# Tuning a minibinder against a Leptospira transporter

The target is a transporter from Leptospira, or possibly one domain of it. The binding site consists mostly of strands and loops, where hydrophobic side chains lie among acidic and basic ones. The binder is a helical, 74-residue miniprotein. All structures and binding effects here are computed rather than measured, so they may be mistaken.

Target sequence: MNFKLRSFFILFAFSVFVASSIEPKNKTNSPPKVSGYELVSNPSAAFGKTIQISGTVSEILYKGNSIRFLVYFSGKPVALDSDSSSLISNVQVGSYVSVCGFYLKDRELKSNGVPTSMPFILVDSPDCR

Starting binder: SYKELFKSLIMVVKQLFGVQASKKIDPETKEALIAALEKSIDKLLIQIDIAKLKYEPGVDDGFKTEEEAEEALQ

Structure prediction before any mutation:
């Protein structure tokens, strides 16, 4: 019974262990580039790894102390969310971005005011470094 | 703050990826850890959306109030 409640402590201990000891020692010069077509068609294939994604910003959903923007691939949106000061300051509709981050899951977000399910990407590095 | 929420979200996502890739965790524990991490991610996403609404009300990030977001989290 109490083992499920203790999963929270295992999570924190595992977090420290994973963050400090499982880091791959391979030369990871840059994450694999994922075409936006592949991402919108089969987002689960990008899951579990850092990916590089590039495209032209079509819509900004939020810009303030963070930025959330859309990039379209074959008429389908992908959402990117970032706390990067450089993206917040420099990104506008029409900007070309090339960022590294994580496909988290699909989220329902508005695209041109219409609720639309789309891949949701967390930006880890705005310049892939 | 928003930066702390975003940093926490990135950390939890990396934990989820590590748990999913691990072959050392028994299946029952692995399933429980993944479920807990996914719930944490969902909660952090809602908190991030609430933080955005607090600074720019009317920008649609899914929820307009903390109470609305907490009901959806329920």
């Amino acid at each position: 019974m109490n083992f499920k409640l203790r999963s929270f402590f295992i999570l924190f201990a595992f977090s420290v262990f994973v963050a400090s000891s499982i880091e791959p020692k391979n030369k990871t010069n840059s994450p694999p580039k994922v075409s936006g077509y592949e991402l919108v068609s089969n987002p689960s294939a990008a899951f579990g790894k850092t990916i590089q994604i590039s495209g032209t910003v079509s819509e900004i959903l939020y810009k303030g102390n963070s930025i959330r923007f859309l990039v379209y691939f074959s008429g389908k949106p992908v959402a990117l969310d970032s706390d990067s000061s450089s993206l917040i300051s420099n990104v506008q509709v029409g900007s070309y971005v090339s960022v590294c981050g994580f496909y988290l899951k699909d989220r329902e977000l508005k695209s041109n005011g219409v609720p639309t399910s789309m891949p949701f990407i967390l930006v880890d590095s705005p310049d892939c470094r | 703050s928003y930066k702390e929420l975003f940093k926490s979200l990135i950390m939890v996502v990396k934990q989820l990826f590590g748990v999913q890739a691990s072959k050392k965790i028994d299946p029952e524990t692995k399933e429980a850890l993944i479920a807990a991490l996914e719930k944490s991610i969902d909660k952090l996403l809602i908190q991030i959306d609430i933080a955005k609404l607090k600074y720019e009300p009317g920008v649609d990030d899914g929820f307009k109030t903390e109470e609305e977001a907490e009901e959806a989290l329920q």

At the start, the binder's first helix lays Phe6, Leu9, Ile10, Val13 and Phe17 across a surface that includes target Leu122, Phe102 and Phe47. Its second helix brings Asp42, Leu45 and Asp49 to a basic region around target Lys105, Arg107 and Arg68. Each mutant is made from the running best, initially this design, and compared with it.

## 1. Leu16 to Ile

With Leu16 changed to Ile, would the binder hold the target more firmly?

Result: Yes, the predicted hold is firmer. In the first helix, Leu16 rests against target Phe47, whereas Ile16 finds no lasting partner. The binder shifts, and its Lys3 gains a salt bridge to target Asp83. Meanwhile, binder Tyr2 loses its hydrogen bond to target Ser66, and binder Phe17 and Gln20 leave target Phe47. The benefit may come from this repositioning. Ile16 is carried forward.

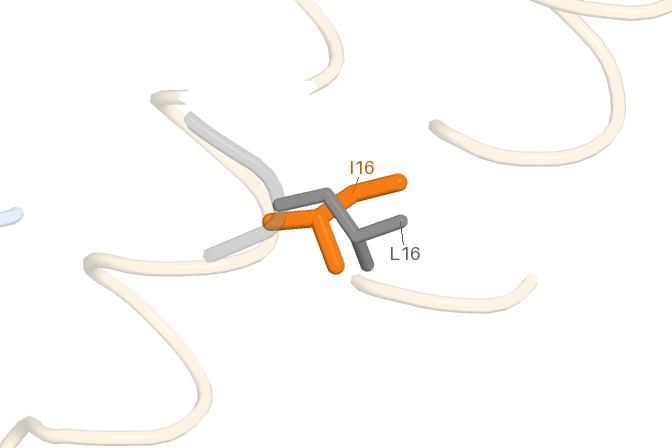
Leu16 to Ile, with the old binder laid onto the new pose, the old side chain gray and the new orange; target residues, blue in close-ups, are too distant to appear here. Here and below, any dashes link polar atoms that lie close in one sampled model; the text counts only contacts that most of the models share.

## 2. Asp49 to Val

If we change Asp49 to Val, does binding go down?

Result: Yes, predicted binding drops sharply. Asp49, in the second helix, forms salt bridges with target Arg68 and Arg107. Valine offers these arginines no negative charge, which probably explains why the mutant cannot be placed reliably on the target. Asp49 stays.

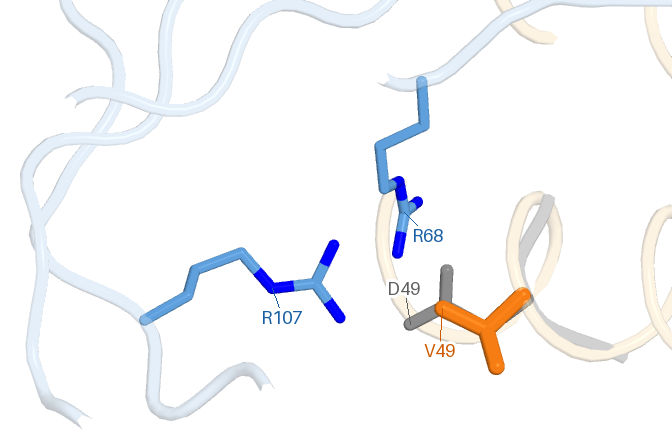
Asp49 to Val, laid onto the earlier pose beside target Arg68 and Arg107.

## 3. Asp49 to Tyr and Asp60 to Gln

Does changing Asp49 to Tyr and Asp60 to Gln affect binding?

Result: It seems to: modelled binding weakens greatly, and no dependable pose emerges. Binder Asp60, in a loop, has no stable contact beforehand, while tyrosine at 49 cannot replace the salt bridges to the target's arginines. The previous mutant makes position 49 the likelier cause, though the changes are not separated here. Neither is kept.

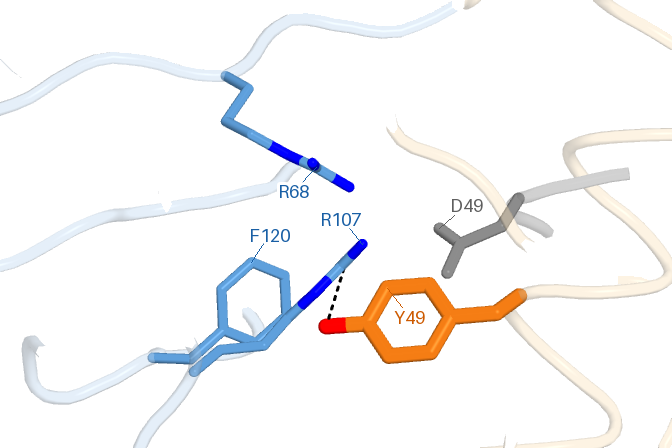
Asp49 to Tyr, with target Arg68, Arg107 and Phe120.

## 4. Leu37 to Ile and Glu71 to Phe

How does a mutant with Leu37 to Ile and Glu71 to Phe compare with the running best?

Result: Its predicted affinity falls short. Neither Leu37 in the second helix nor Glu71 in the third touches the target consistently, yet the mutant's placement becomes uncertain. The contacts do not explain the loss, and both changes are dropped.

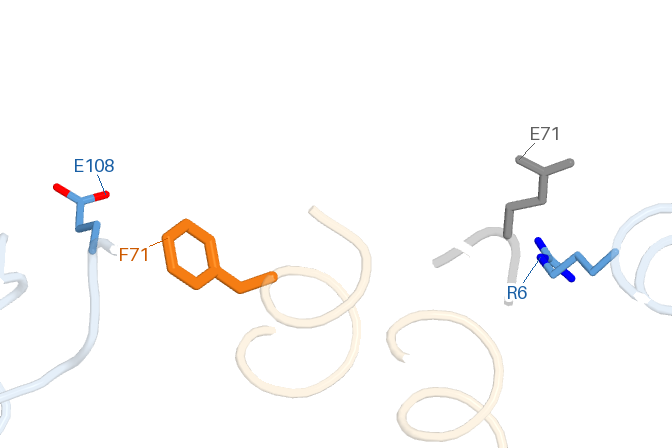
Glu71 to Phe, laid onto the earlier pose with target Arg6 and Glu108.

## 5. Gln47 to Tyr

What happens when the binder carries Gln47 to Tyr?

Result: Binding is expected to deteriorate. The pose shifts, but neither side chain at this second-helix position engages the target steadily, so the cause is unclear. Gln47 remains.

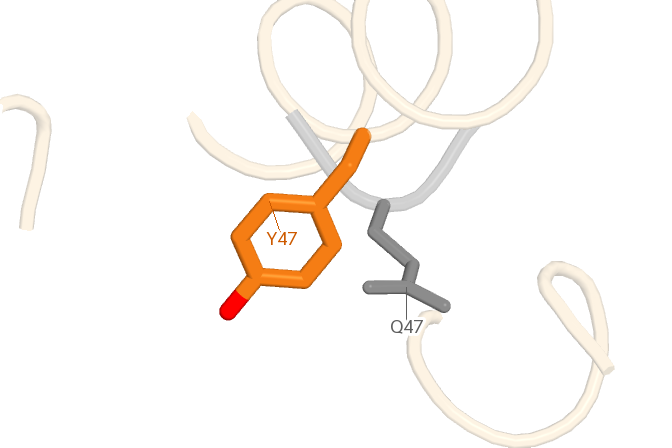
Gln47 to Tyr, with the old binder laid onto the new pose and no target residue near enough to draw.

## 6. Glu68 to Thr

Would Glu68 to Thr hurt how the binder sticks?

Result: No, the prediction shows no real effect. Although the binder moves, this third-helix position has no persistent target contact before or after. The running best is unchanged.

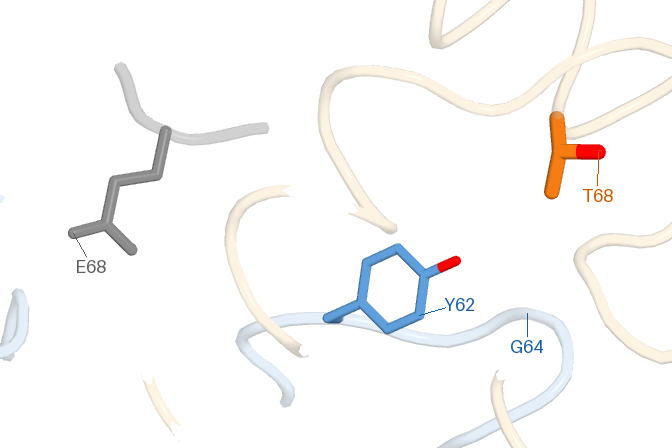
Glu68 to Thr, with the old binder laid onto the new pose and target Tyr62 and Gly64 drawn.

## 7. Leu45 to Arg

Would changing Leu45 to Arg give a firmer hold?

Result: No, the predicted hold is far weaker, with no trustworthy pose. In the running best, this second-helix leucine nestles against target Leu104, Lys105 and Phe120. Arginine probably spoils that hydrophobic fit while bringing positive charge into an already basic region. Leu45 stays.

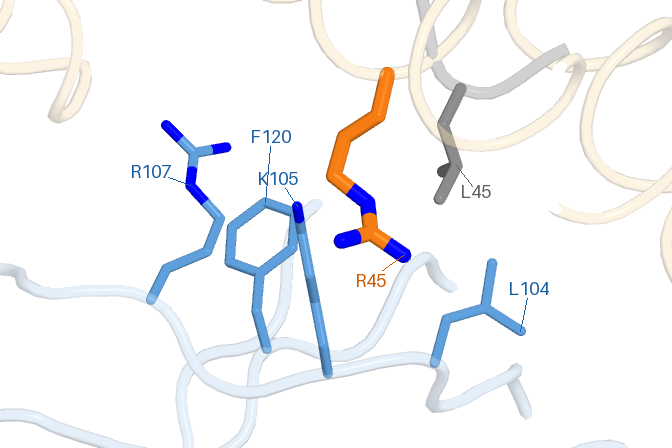
Leu45 to Arg, among target Leu104, Lys105, Arg107 and Phe120.

## 8. Ile10 to Arg

If we introduce Ile10 to Arg, does binding drop?

Result: No, computed binding goes up. Ile10, in the first helix, lies against target Leu122. In a shifted pose, Arg10 instead forms a salt bridge with target Asp83. The contrast with position 45 suggests that surroundings decide whether arginine fits: here, its long side chain can reach an acid beside the hydrophobic patch. Arg10 joins Ile16 in the running best.

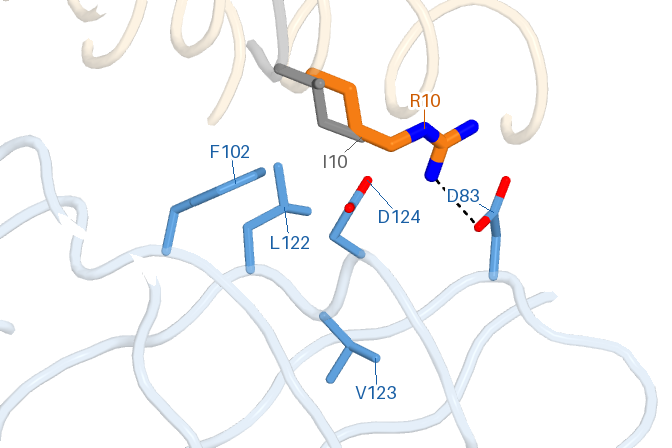
Ile10 to Arg, with target Asp83, Phe102, Leu122 and Asp124.

## 9. Asp42 to Glu

Does Asp42 to Glu make a difference to binding?

Result: Apparently so: predicted binding weakens. Either acid at this second-helix position pairs with target Lys105, but the pose shifts. Glutamate is one methylene longer, so keeping the salt bridge may require a less favorable placement. Asp42 is retained.

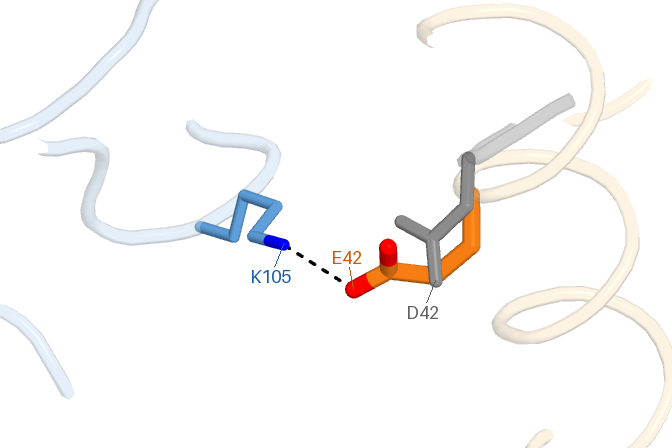
Asp42 to Glu, beside target Lys105.

## 10. Glu38 to Ser and Lys52 to Tyr

How does affinity compare with the running best after Glu38 to Ser and Lys52 to Tyr?

Result: The predictions match closely. Both positions are in the second helix, and the pose shifts. Ser38 gives up the glutamate's contact with target Phe47. Tyr52 still leans on target Tyr62, but loses the lysine's salt bridge to target Asp81 along with its closeness to the like-charged target Arg68. Lost attraction and relieved repulsion may cancel. Neither change is kept.

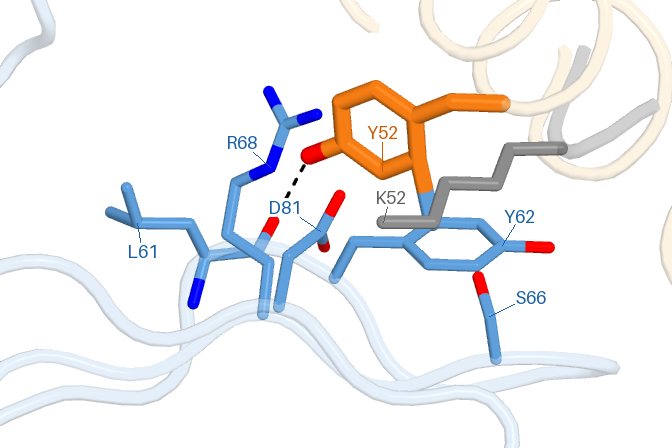
Lys52 to Tyr, with target Tyr62, Arg68 and Asp81.

## 11. Tyr55 to Glu and Glu56 to His

What becomes of binding with Tyr55 to Glu and Glu56 to His?

Result: It is predicted to improve. At the end of the second helix, Tyr55 rests on target Gly64 and Asn65. Glu55 stays against Asn65 and adds hydrogen bonds to it and to target Tyr62. In the adjoining binder loop, His56 settles against that tyrosine, which Glu56 only grazes. Binder Leu45 also gains contact with target Arg107. Better hydrogen bonding, closer packing or both could be responsible. Both changes are carried forward.

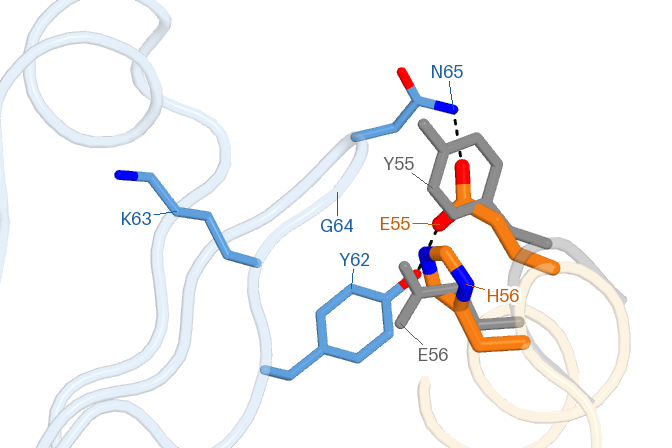
Tyr55 to Glu and Glu56 to His, with target Tyr62, Lys63, Gly64 and Asn65.

## 12. Tyr2 to Ser and Ile16 to Leu

Would Tyr2 to Ser together with Ile16 to Leu hurt binding?

Result: No, the pair is predicted to help. In the first helix, Tyr2 hydrogen bonds to target Tyr62 and presses on target Asn65 and Ser66, while the smaller Ser2 merely brushes Asn65 and Ser66. Binder Ile16 by now sits against target Phe47, which the restored leucine hardly reaches.

Binder Arg10 gains packing with target Leu122 and Asp124, as does binder Val13 with target Leu104. In the second helix, Ile41 leaves target Leu104, and Leu45 leaves target Lys105 and Arg107. The middle of the first helix may therefore sit better, though neither change can take the credit alone. Both are kept.

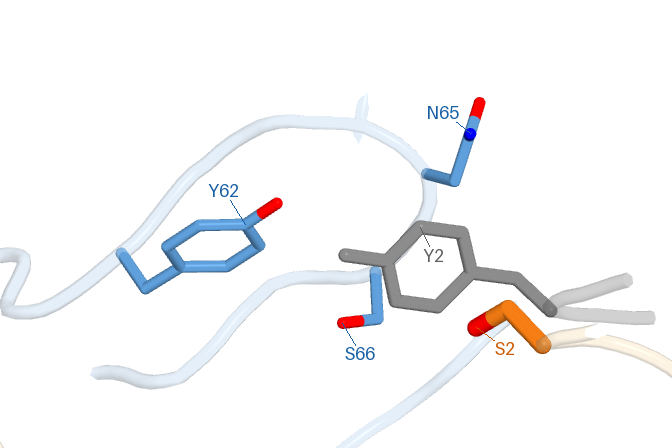
Tyr2 to Ser, with target Tyr62, Asn65 and Ser66.

## 13. Val59 to Gln

With Val59 changed to Gln, would the binder grip more firmly?

Result: No, the modelled grip is about as firm as before. Either side chain at this loop position lies against target Tyr62, suggesting that the contact tolerates a polar residue. Val59 stays.

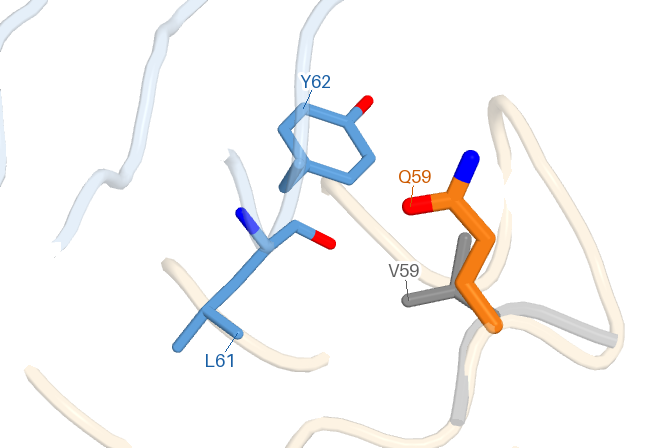
Val59 to Gln, beside target Leu61 and Tyr62.

## 14. Gln15 to Leu

If we change Gln15 to Leu, does binding fall?

Result: No, it holds steady in the prediction. Gln15, in the first helix, only skims target Ser15, and leucine makes no lasting contact, so there seems little to lose. Binder Lys64 also moves away from the like-charged target Lys110, without evident benefit. The change is not kept.

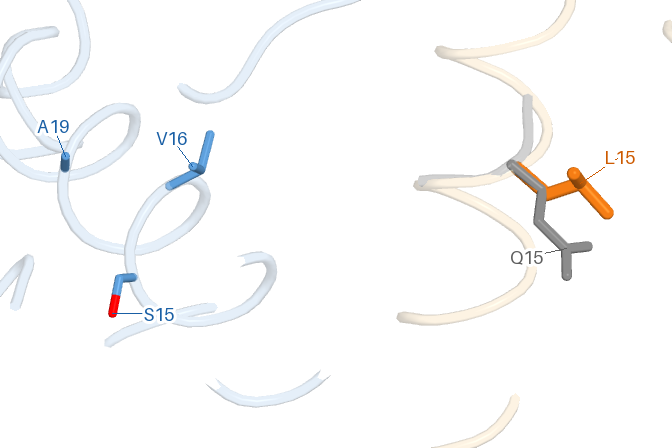
Gln15 to Leu, with target Ser15, Val16 and Ala19.

## 15. Leu33 to Lys and Asp61 to Gln

Where does a mutant with Leu33 to Lys and Asp61 to Gln stand against the running best?

Result: Its computed affinity is much the same. In the second helix, Lys33 loses the leucine's contact with target Phe14. In the loop, Gln61 stays against target Leu61 but trades a salt bridge with target Arg68 for backbone-mediated hydrogen bonds with both residues and packing on target Tyr62. Binder Lys52 gains a hydrogen bond to target Ser66, and binder Lys64 leaves target Lys110. Gains and losses may balance, and the running best stands.

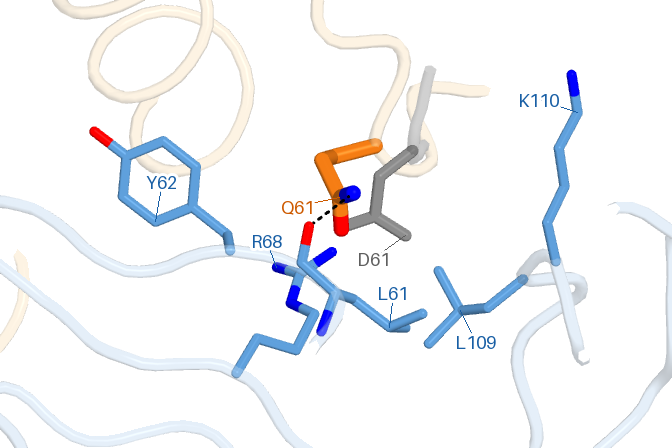
Asp61 to Gln, with target Leu61, Tyr62, Arg68 and Lys110.

## 16. Phe6 to Thr and Val59 to Phe

What happens when the binder carries Phe6 to Thr and Val59 to Phe?

Result: Binding is predicted to deteriorate badly. Phe6, in the first helix, fits against target Ser66, Asp81, Ser82, Asp83 and Leu122, whereas threonine scarcely reaches Asp83. Binder Phe59 keeps the loop's contact with target Tyr62.

As the pose shifts, binder Arg10 and Lys14 lose target Asp124, and Lys14 also leaves target Phe102. Arg10 gains a hydrogen bond to the backbone of target Val123, and binder Leu45 regains target Lys105 and Arg107, apparently without compensating. Losing the ring at position 6 is the likelier cause, although neither change is tested alone. Both are dropped.

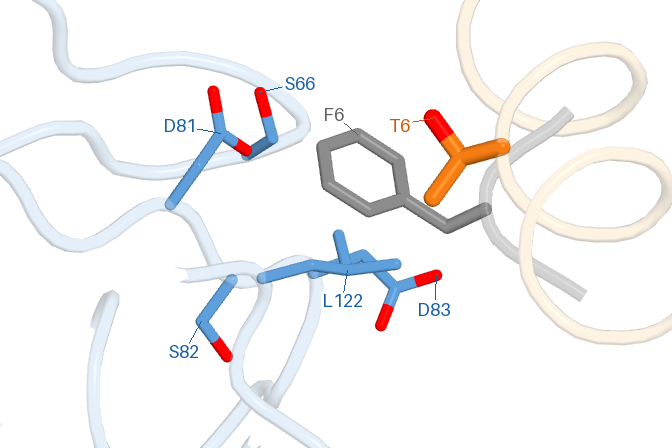
Phe6 to Thr, with target Ser66, Asp81, Ser82, Asp83 and Leu122.

## The overall best and what the target favors

Mutant 12 is the overall best, with far better predicted binding than the start. It carries Tyr2 to Ser, Ile10 to Arg, Tyr55 to Glu and Glu56 to His, with position 16 back at leucine.

Final binder: SSKELFKSLRMVVKQLFGVQASKKIDPETKEALIAALEKSIDKLLIQIDIAKLKEHPGVDDGFKTEEEAEEALQ

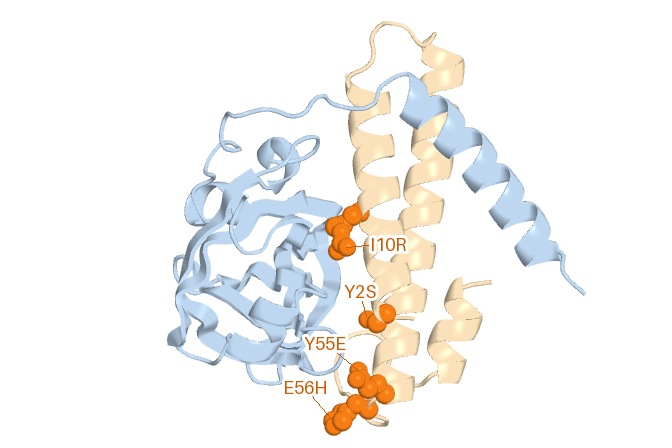
The final complex, with the target pale blue, the binder pale orange and side chains that differ from the start as orange spheres.

The predictions favor a first helix with a hydrophobic face: an aromatic Phe6, with Leu9, Val13 and Phe17, covering target Leu122, Leu104, Phe102 and Phe47. Alongside, binder Lys3, Arg10 and Lys14 supply positive charge to target Asp83 and Asp124. Among these binder positions, only 10 is tested alone.

On the second helix, they favor a short acid at 42 for target Lys105, a hydrophobic leucine at 45 for target Leu104 and Phe120, and an acid at 49 for target Arg68 and Arg107. Binder Glu55 and His56 together suit the surface around target Tyr62 and Asn65, and binder Ser2 and Leu16 are likewise favored as a pair.

The predictions argue against removing the charge at binder position 49, putting arginine at 45, lengthening the acid at 42 and, probably, shrinking Phe6. Even positions without a steady target contact, such as binder Gln47, cannot be assumed free to change.